The starting design was a 63-residue helical minibinder against a bacterial protein containing a putative restriction endonuclease domain.

Target: MTAVAIKMYTQEEYLELERAAEYKSEYYRGEIFAMSGASRYHNRITENLSIEVGGFLKGKPCQSFSRDMRVHIPENTLYTYPDLLIVCGKPEFLDNQTDTLLNPSVIIEVLSPSTEGYDQGKKFHLYRSLKTLTEYVLIDSQEERAEVYRKGSDGVWRLASEADDLEGSIEIAHIGLTLKMADIYSQVDALRQ

Starting binder: DDEDLELYAKIYEEAKEAFKDDPDAFRQFLSFMLALAPFNTAEELYAQARRNIDYYKERYRFQ

Structure prediction before any mutation:
């Protein structure tokens, strides 16, 4: 009996499917993976981040994009949807379309317990291939904890800012923003069952 | 084709179990599989479904 190999997709096939779809999927080295929805905690935190980051960036030469903006990392073929993206200067897009960003300066991910190891390990490794990326922010959805990793001038990534309670703050140095933990987690307690 | 229908039923049942605690994820997964179906044989589609369920379990288990 001949084993059936999984179908592999070209990047062009993926983009055609993805641009026509009502769902989101990720692409990595020929494979397409379905994305699941976000929890109510994840949703509240991403809304809070959009408010704080978007408000801060008004009138500045940087802008943020929500989870609906796809990112492509050519060096490893990845197509994915980070929870929040920040680009300073001119956004660069794949294929002269406006749906796939190539040059984010900051990526923010909101973690769940089930994805924490993956997002801190494998996904961070993939993101480090992106030459424009200077900061990677990890925000926990289940407890008040946030970390900022920053690429030094030597190219080495280091934990540069962190907080573990509501009285603390983190810094996104690339845009000069201090995010208060109380603002990041605003109204999250109201969703407790 | 009876063999194809059996494979499509397997996809449905395995996804139903994998996403039992997240009905929206289940529906989104089925929509994803339907979009891929024209480009896959039933056997290929089943292999794809299993790969994606394993990926989901490794990455998104639950919220």

The binder's second helix lay across target Tyr9, Tyr23, Ile32 and Ala34. Its third ran from target Val4 and Ile6, along the strand holding Ile32 to Ala34, to Ser114 and Tyr118. All structures and binding effects here were predicted by computer, with none measured in a lab. Swapped residues belong to the binder, and the residues they touch to the target.

### Candidate 1

Arginine went in place of Ala35, isoleucine in place of Gln48 and phenylalanine in place of Tyr60. Gln48 had touched Ile6 and hydrogen-bonded to the Ile32 backbone, while the others made only marginal contact. The combination was predicted to be harmful. No reliable pose emerged, leaving the cause open.

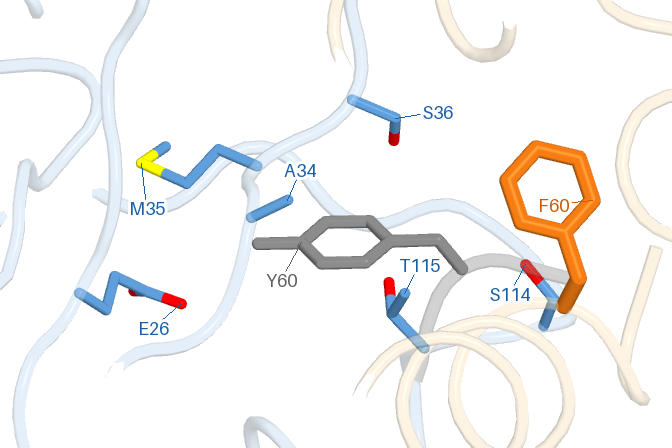
Phenylalanine in place of Tyr60, overlaid on the earlier pose near Met35, Ser36 and Ser114, with the old side chain gray, the new orange and target residues blue. Throughout, dashed lines are the polar contacts of just the one model drawn; the text goes by what most predictions agree on, which may be fewer bonds.

### Candidate 2

Next came arginine in place of Gln28, which grazed Met35 to Gly37, and valine in place of Phe32, which lay against Ser25, Ile32 and Ala34. Predicted affinity rose, and this became the baseline. Arg28 reached Tyr23, Ser36 and Gly37, Val32 kept only Ala34, and binder Asp24 bonded to the Gly37 backbone. Longer reach and less bulk may together have seated the helix better.

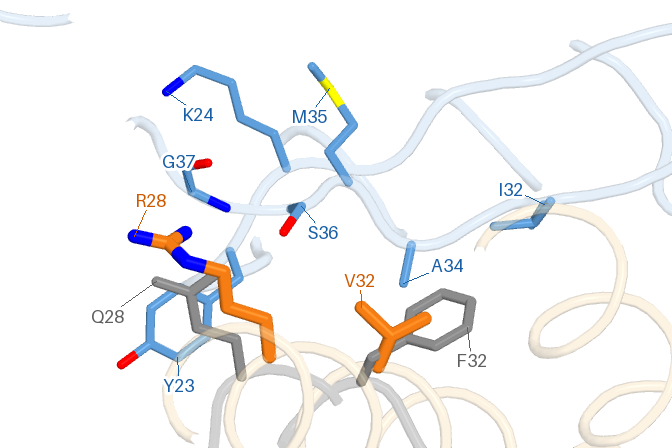
Arginine in place of Gln28 and valine in place of Phe32, near Tyr23, Ala34, Ser36 and Gly37.

### Candidate 3

This put histidine in place of Arg51, which paired with Glu31, and isoleucine in place of Arg59, which paired with Glu26 and Asp119. The swaps were predicted to be strongly deleterious. The pose was uncertain, but giving up salt bridges to these acidic residues was a plausible cause.

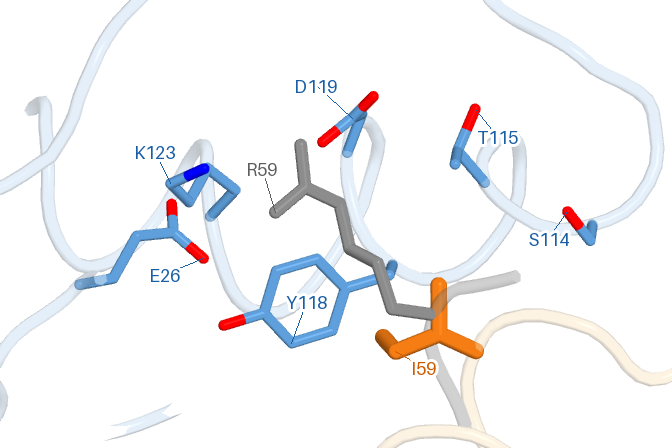
Isoleucine in place of Arg59, overlaid on the earlier pose near Glu26, Tyr118 and Asp119.

### Candidate 4

Aspartate went in place of both Glu44 and Phe62, and phenylalanine in place of Tyr60. Glu44 had skimmed Val4, Ala5 and Lys7, Phe62 touched Pro113, and Tyr60 touched Ser36. Predicted affinity fell sharply. Without a trustworthy pose, no single swap could be blamed.

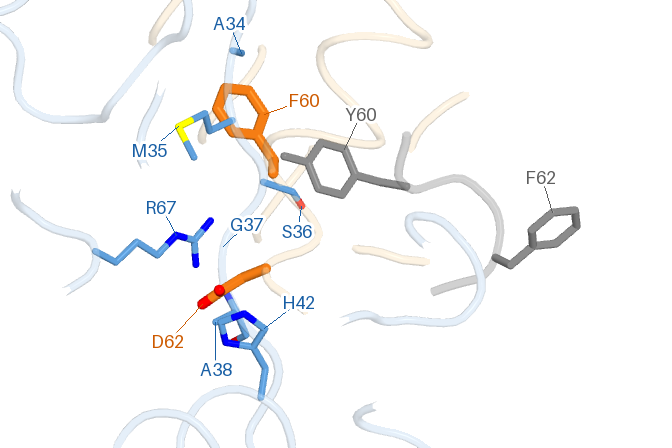
Phenylalanine in place of Tyr60 and aspartate in place of Phe62, overlaid on the earlier pose near Met35, Ser36 and Gly37.

### Candidate 5

The swaps were histidine in place of Arg28 (against Tyr23, Ser36 and Gly37), aspartate in place of Glu44 (near Lys7) and threonine in place of Ala47 (against Ile6). They were predicted to be very harmful. No dependable pose was found, though a polar threonine might have suited the greasy Ile6 poorly.

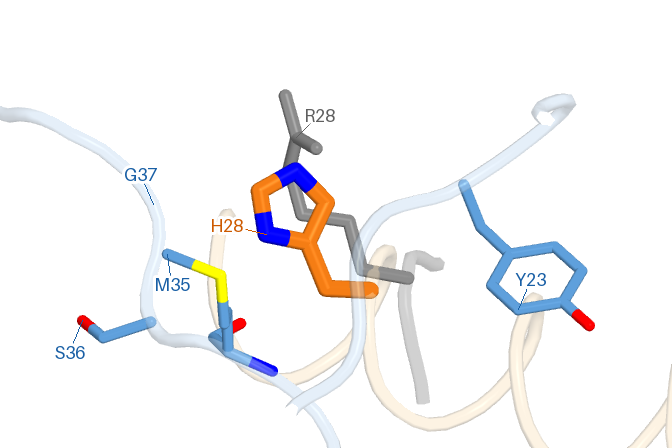
Histidine in place of Arg28, near Tyr23, Ser36 and Gly37.

### Candidate 6

This candidate had arginine in place of Glu6, glutamine in place of Ala35 and threonine in place of Gln48. Glu6 had no lasting contact, Ala35 brushed Leu17, and Gln48 touched Ile6 and bonded to the Lys7 backbone. The set was predicted to be beneficial and was carried forward. Gln35 lay against Leu17 and Ala21 and hydrogen-bonded to the Leu17 backbone, while Arg6 and Thr48 touched little or nothing. Glutamine's length and amide offered the likeliest explanation, though it was never tested alone.

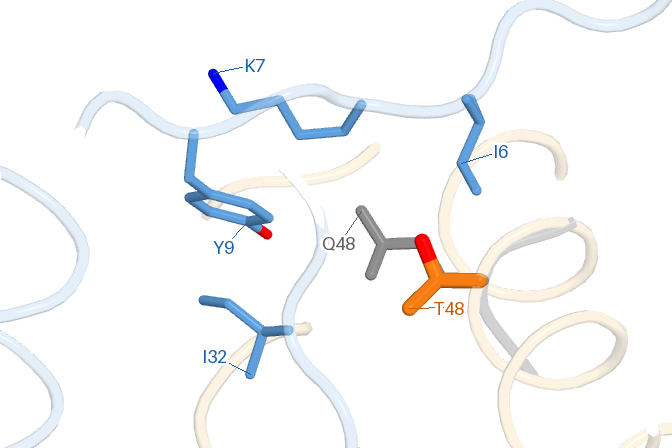
Threonine in place of Gln48, near Ile6, Lys7 and Ile32.

### Candidate 7

Alanine went in place of Arg28, still against Tyr23, Ser36 and Gly37, and lysine in place of Arg61, at the fringe of Ser114. The pair was predicted to be neutral, so the baseline stood. Ala28 retained only Tyr23, suggesting that arginine's extra reach was dispensable here.

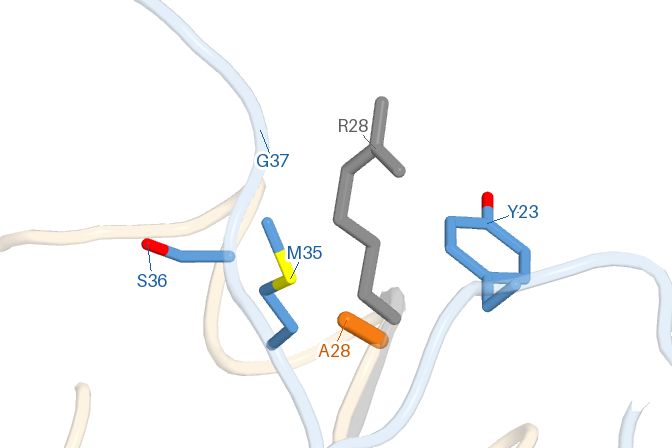
Alanine in place of Arg28, near Tyr23, Ser36 and Gly37.

### Candidate 8

Here it was glycine in place of Ala25, which grazed Ser36, and leucine in place of Ala47, which touched Ile6. Predicted affinity rose, giving a new baseline. Leu47 covered Val4, Ala5 and Ile6, while Gly25 remained peripheral. Burying more of that hydrophobic stretch probably helped.

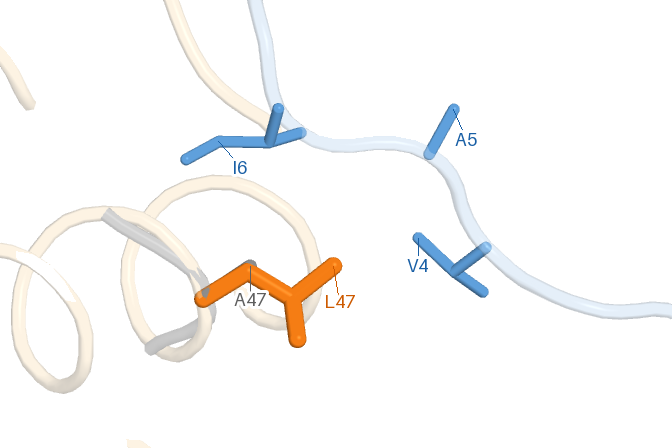
Leucine in place of Ala47, beside Val4, Ala5 and Ile6.

### Candidate 9

This used alanine in place of Ser31, against Tyr23, and leucine in place of Phe39, against Leu17. The swaps were predicted to be harmless but brought no gain, and were not kept. Both contacts survived, so neither the hydroxyl nor the aromatic ring seemed essential.

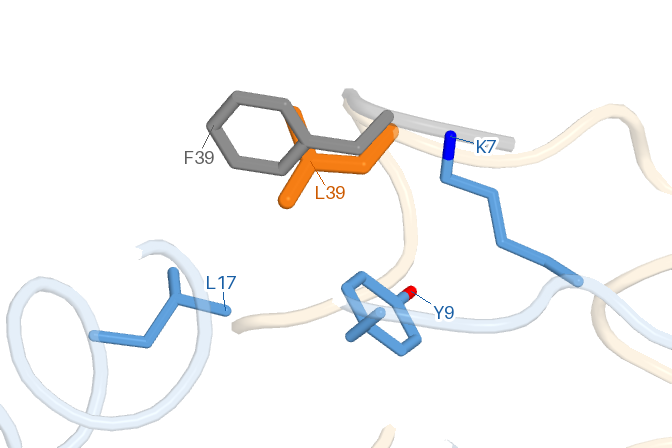
Leucine in place of Phe39, near Lys7, Tyr9 and Leu17.

### Candidate 10

Methionine went in place of Leu36, which rested on Tyr9, and aspartate in place of Thr48, which skimmed Ile6 and Lys7. Predicted affinity fell steeply. The binder adopted a different pose, with both new residues against Arg158 and Asp48 close to the like-charged Asp154. A carboxylate may have been unwelcome beside Ile6 at the original site.

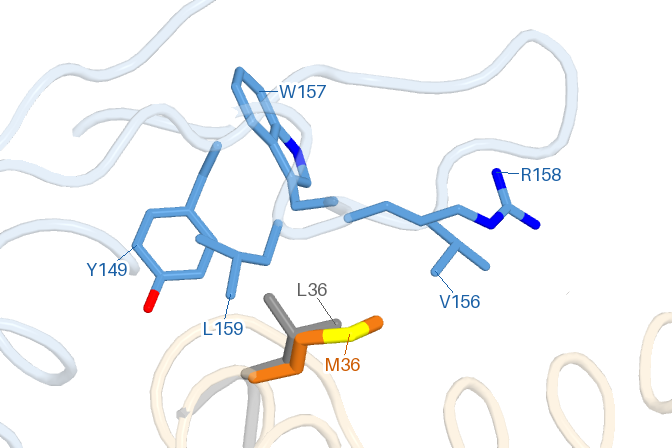
Methionine in place of Leu36, with the old binder overlaid on the new pose near Val156 and Arg158.

### Candidate 11

The swaps were leucine in place of Arg28, against Tyr23 and Ser36, and methionine in place of Thr48, near Ile6 and Lys7. A large deleterious effect was predicted. Leu28 kept Tyr23 and Met48 reached Ile6 and Tyr9, but binder Arg27 lost its bond to Tyr23 and binder Gln35 its packing on Leu17. Since alanine had been tolerated at 28, added hydrophobic bulk may have displaced the helix.

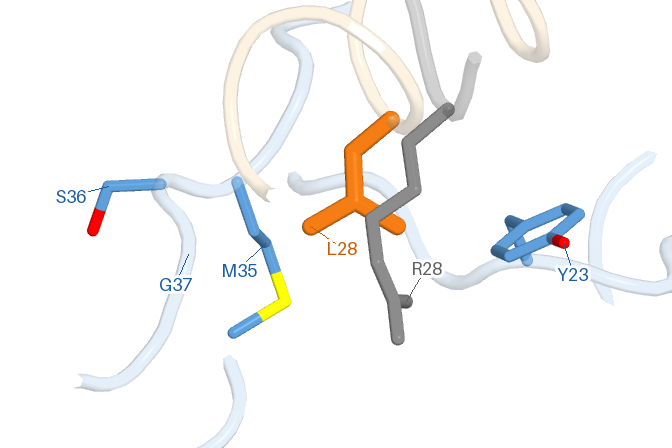
Leucine in place of Arg28, near Tyr23, Ser36 and Gly37.

### Candidate 12

Alanine went in place of Asn40, which touched Lys7 and hydrogen-bonded to Tyr9, and glycine in place of Phe62, which grazed Ser114. The pair was predicted to be helpful and joined the baseline. Ala40 hardly touched Tyr9, and binder Arg59 lost its Glu26 salt bridge. However, Gly62 bonded backbone to backbone with Ser114, binder Phe39's backbone bonded to Lys7, and binder Tyr60 bonded to the Ser36 backbone. Smaller side chains probably let the main chain approach more closely.

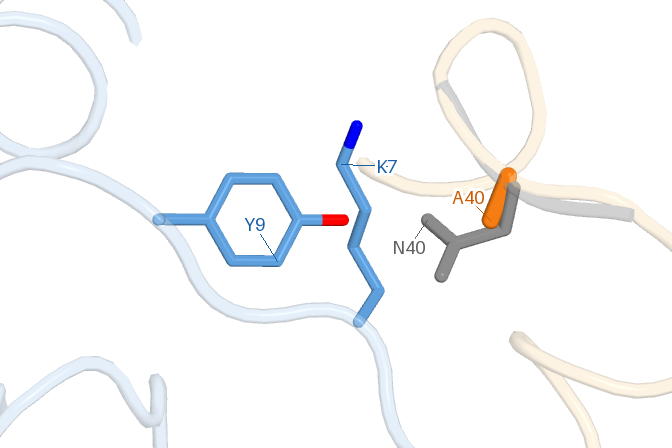
Alanine in place of Asn40, near Lys7 and Tyr9.

### Candidate 13

This put asparagine in place of Ser31, against Tyr23, and leucine in place of Gly62, bonded to Ser114. Predicted affinity fell. Asn31 kept its contact, but Leu62 had no stable partner, and binder Tyr60 lost its bonds to Ser36 and Ser114. The tail seemed to need glycine's compactness or flexibility.

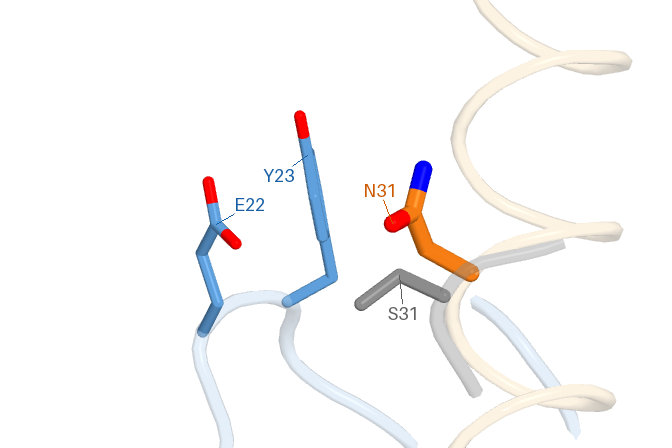
Asparagine in place of Ser31, near Glu22 and Tyr23.

### Candidate 14

Glutamine went in place of Phe39 (against Leu17), tyrosine in place of Arg51 (paired with Glu31) and phenylalanine in place of Tyr60 (bonded to Ser36 and Ser114). The trio was predicted to be severely harmful. No convincing pose resulted, but a hydrophobic contact, a positive charge and a bonding hydroxyl had all been given up, and any could have mattered.

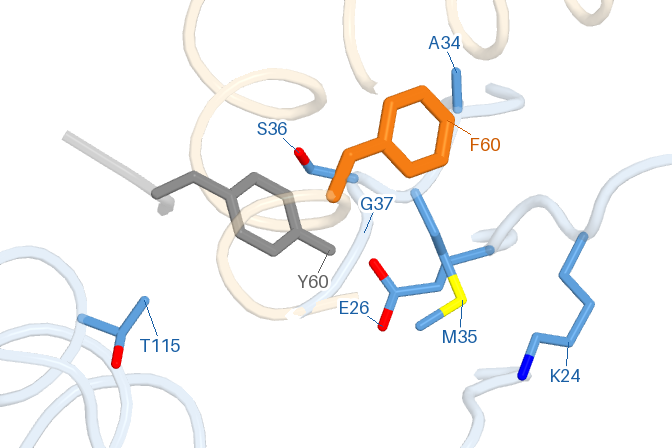
Phenylalanine in place of Tyr60, overlaid on the earlier pose near Met35, Ser36 and Gly37.

### Candidate 15

This had threonine in place of Asp24 and tryptophan in place of Tyr56, which just brushed Gly37 and Ser36 respectively. Predicted affinity fell markedly. The new residues remained marginal, yet binder Tyr60 lost its bonds to Ser36 and Ser114, and binder Glu58 its salt bridge with Lys122. Tryptophan's bulk may have nudged that end away.

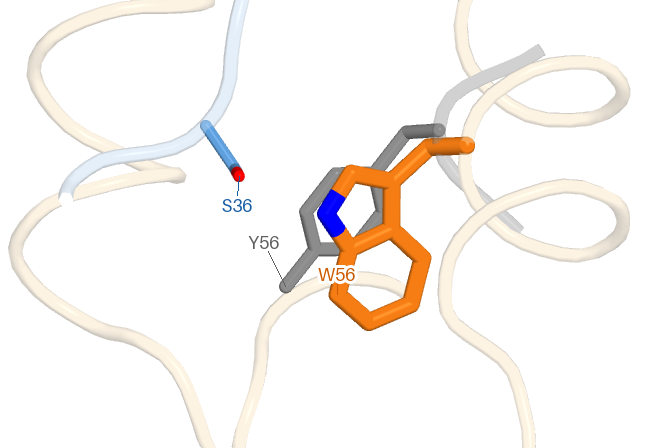
Tryptophan in place of Tyr56, near Ser36.

### What the predictions favored

Candidate 12 was the best overall, with a confidently modelled interface and far better predicted binding than the start.

Final binder: DDEDLRLYAKIYEEAKEAFKDDPDGFRRFLSVMLQLAPFATAEELYLTARRNIDYYKERYRGQ

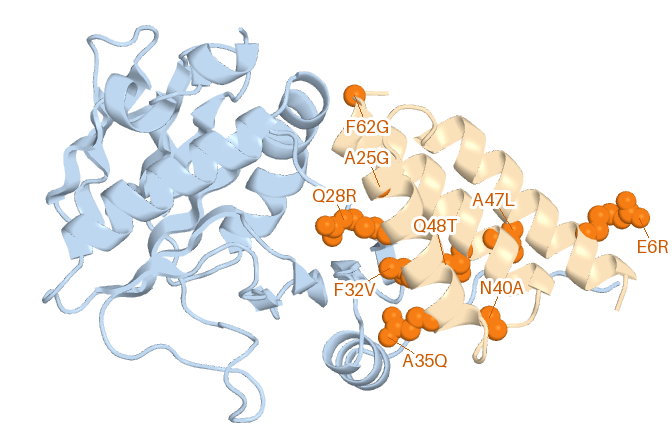
The final complex, with the target pale blue, the binder pale orange and side chains changed from the start as orange spheres.

The predictions favored hydrophobic cover from binder Leu47 over target Val4 to Ile6, Leu36 over Tyr9 and Ile32, Val32 over Ala34, and phenylalanine or leucine at 39 over Leu17. They also favored polar anchors: binder Gln35, Asn52 and Tyr60 bonded to target backbone, Arg27 to Tyr23 and Tyr55 to Glu26. Salt bridges joined binder Arg51, Glu58 and Arg59 to target Glu31, Lys122 and Asp119.

Small residues appeared to suit binder positions 40 and 62, and threonine suited 48. The changes to avoid, with the caveat that each came alongside others, were removing Tyr60's hydroxyl or the arginines at 51 and 59, shortening Glu44, placing an acidic or large hydrophobic residue at 48, and adding bulk at 56 or 62.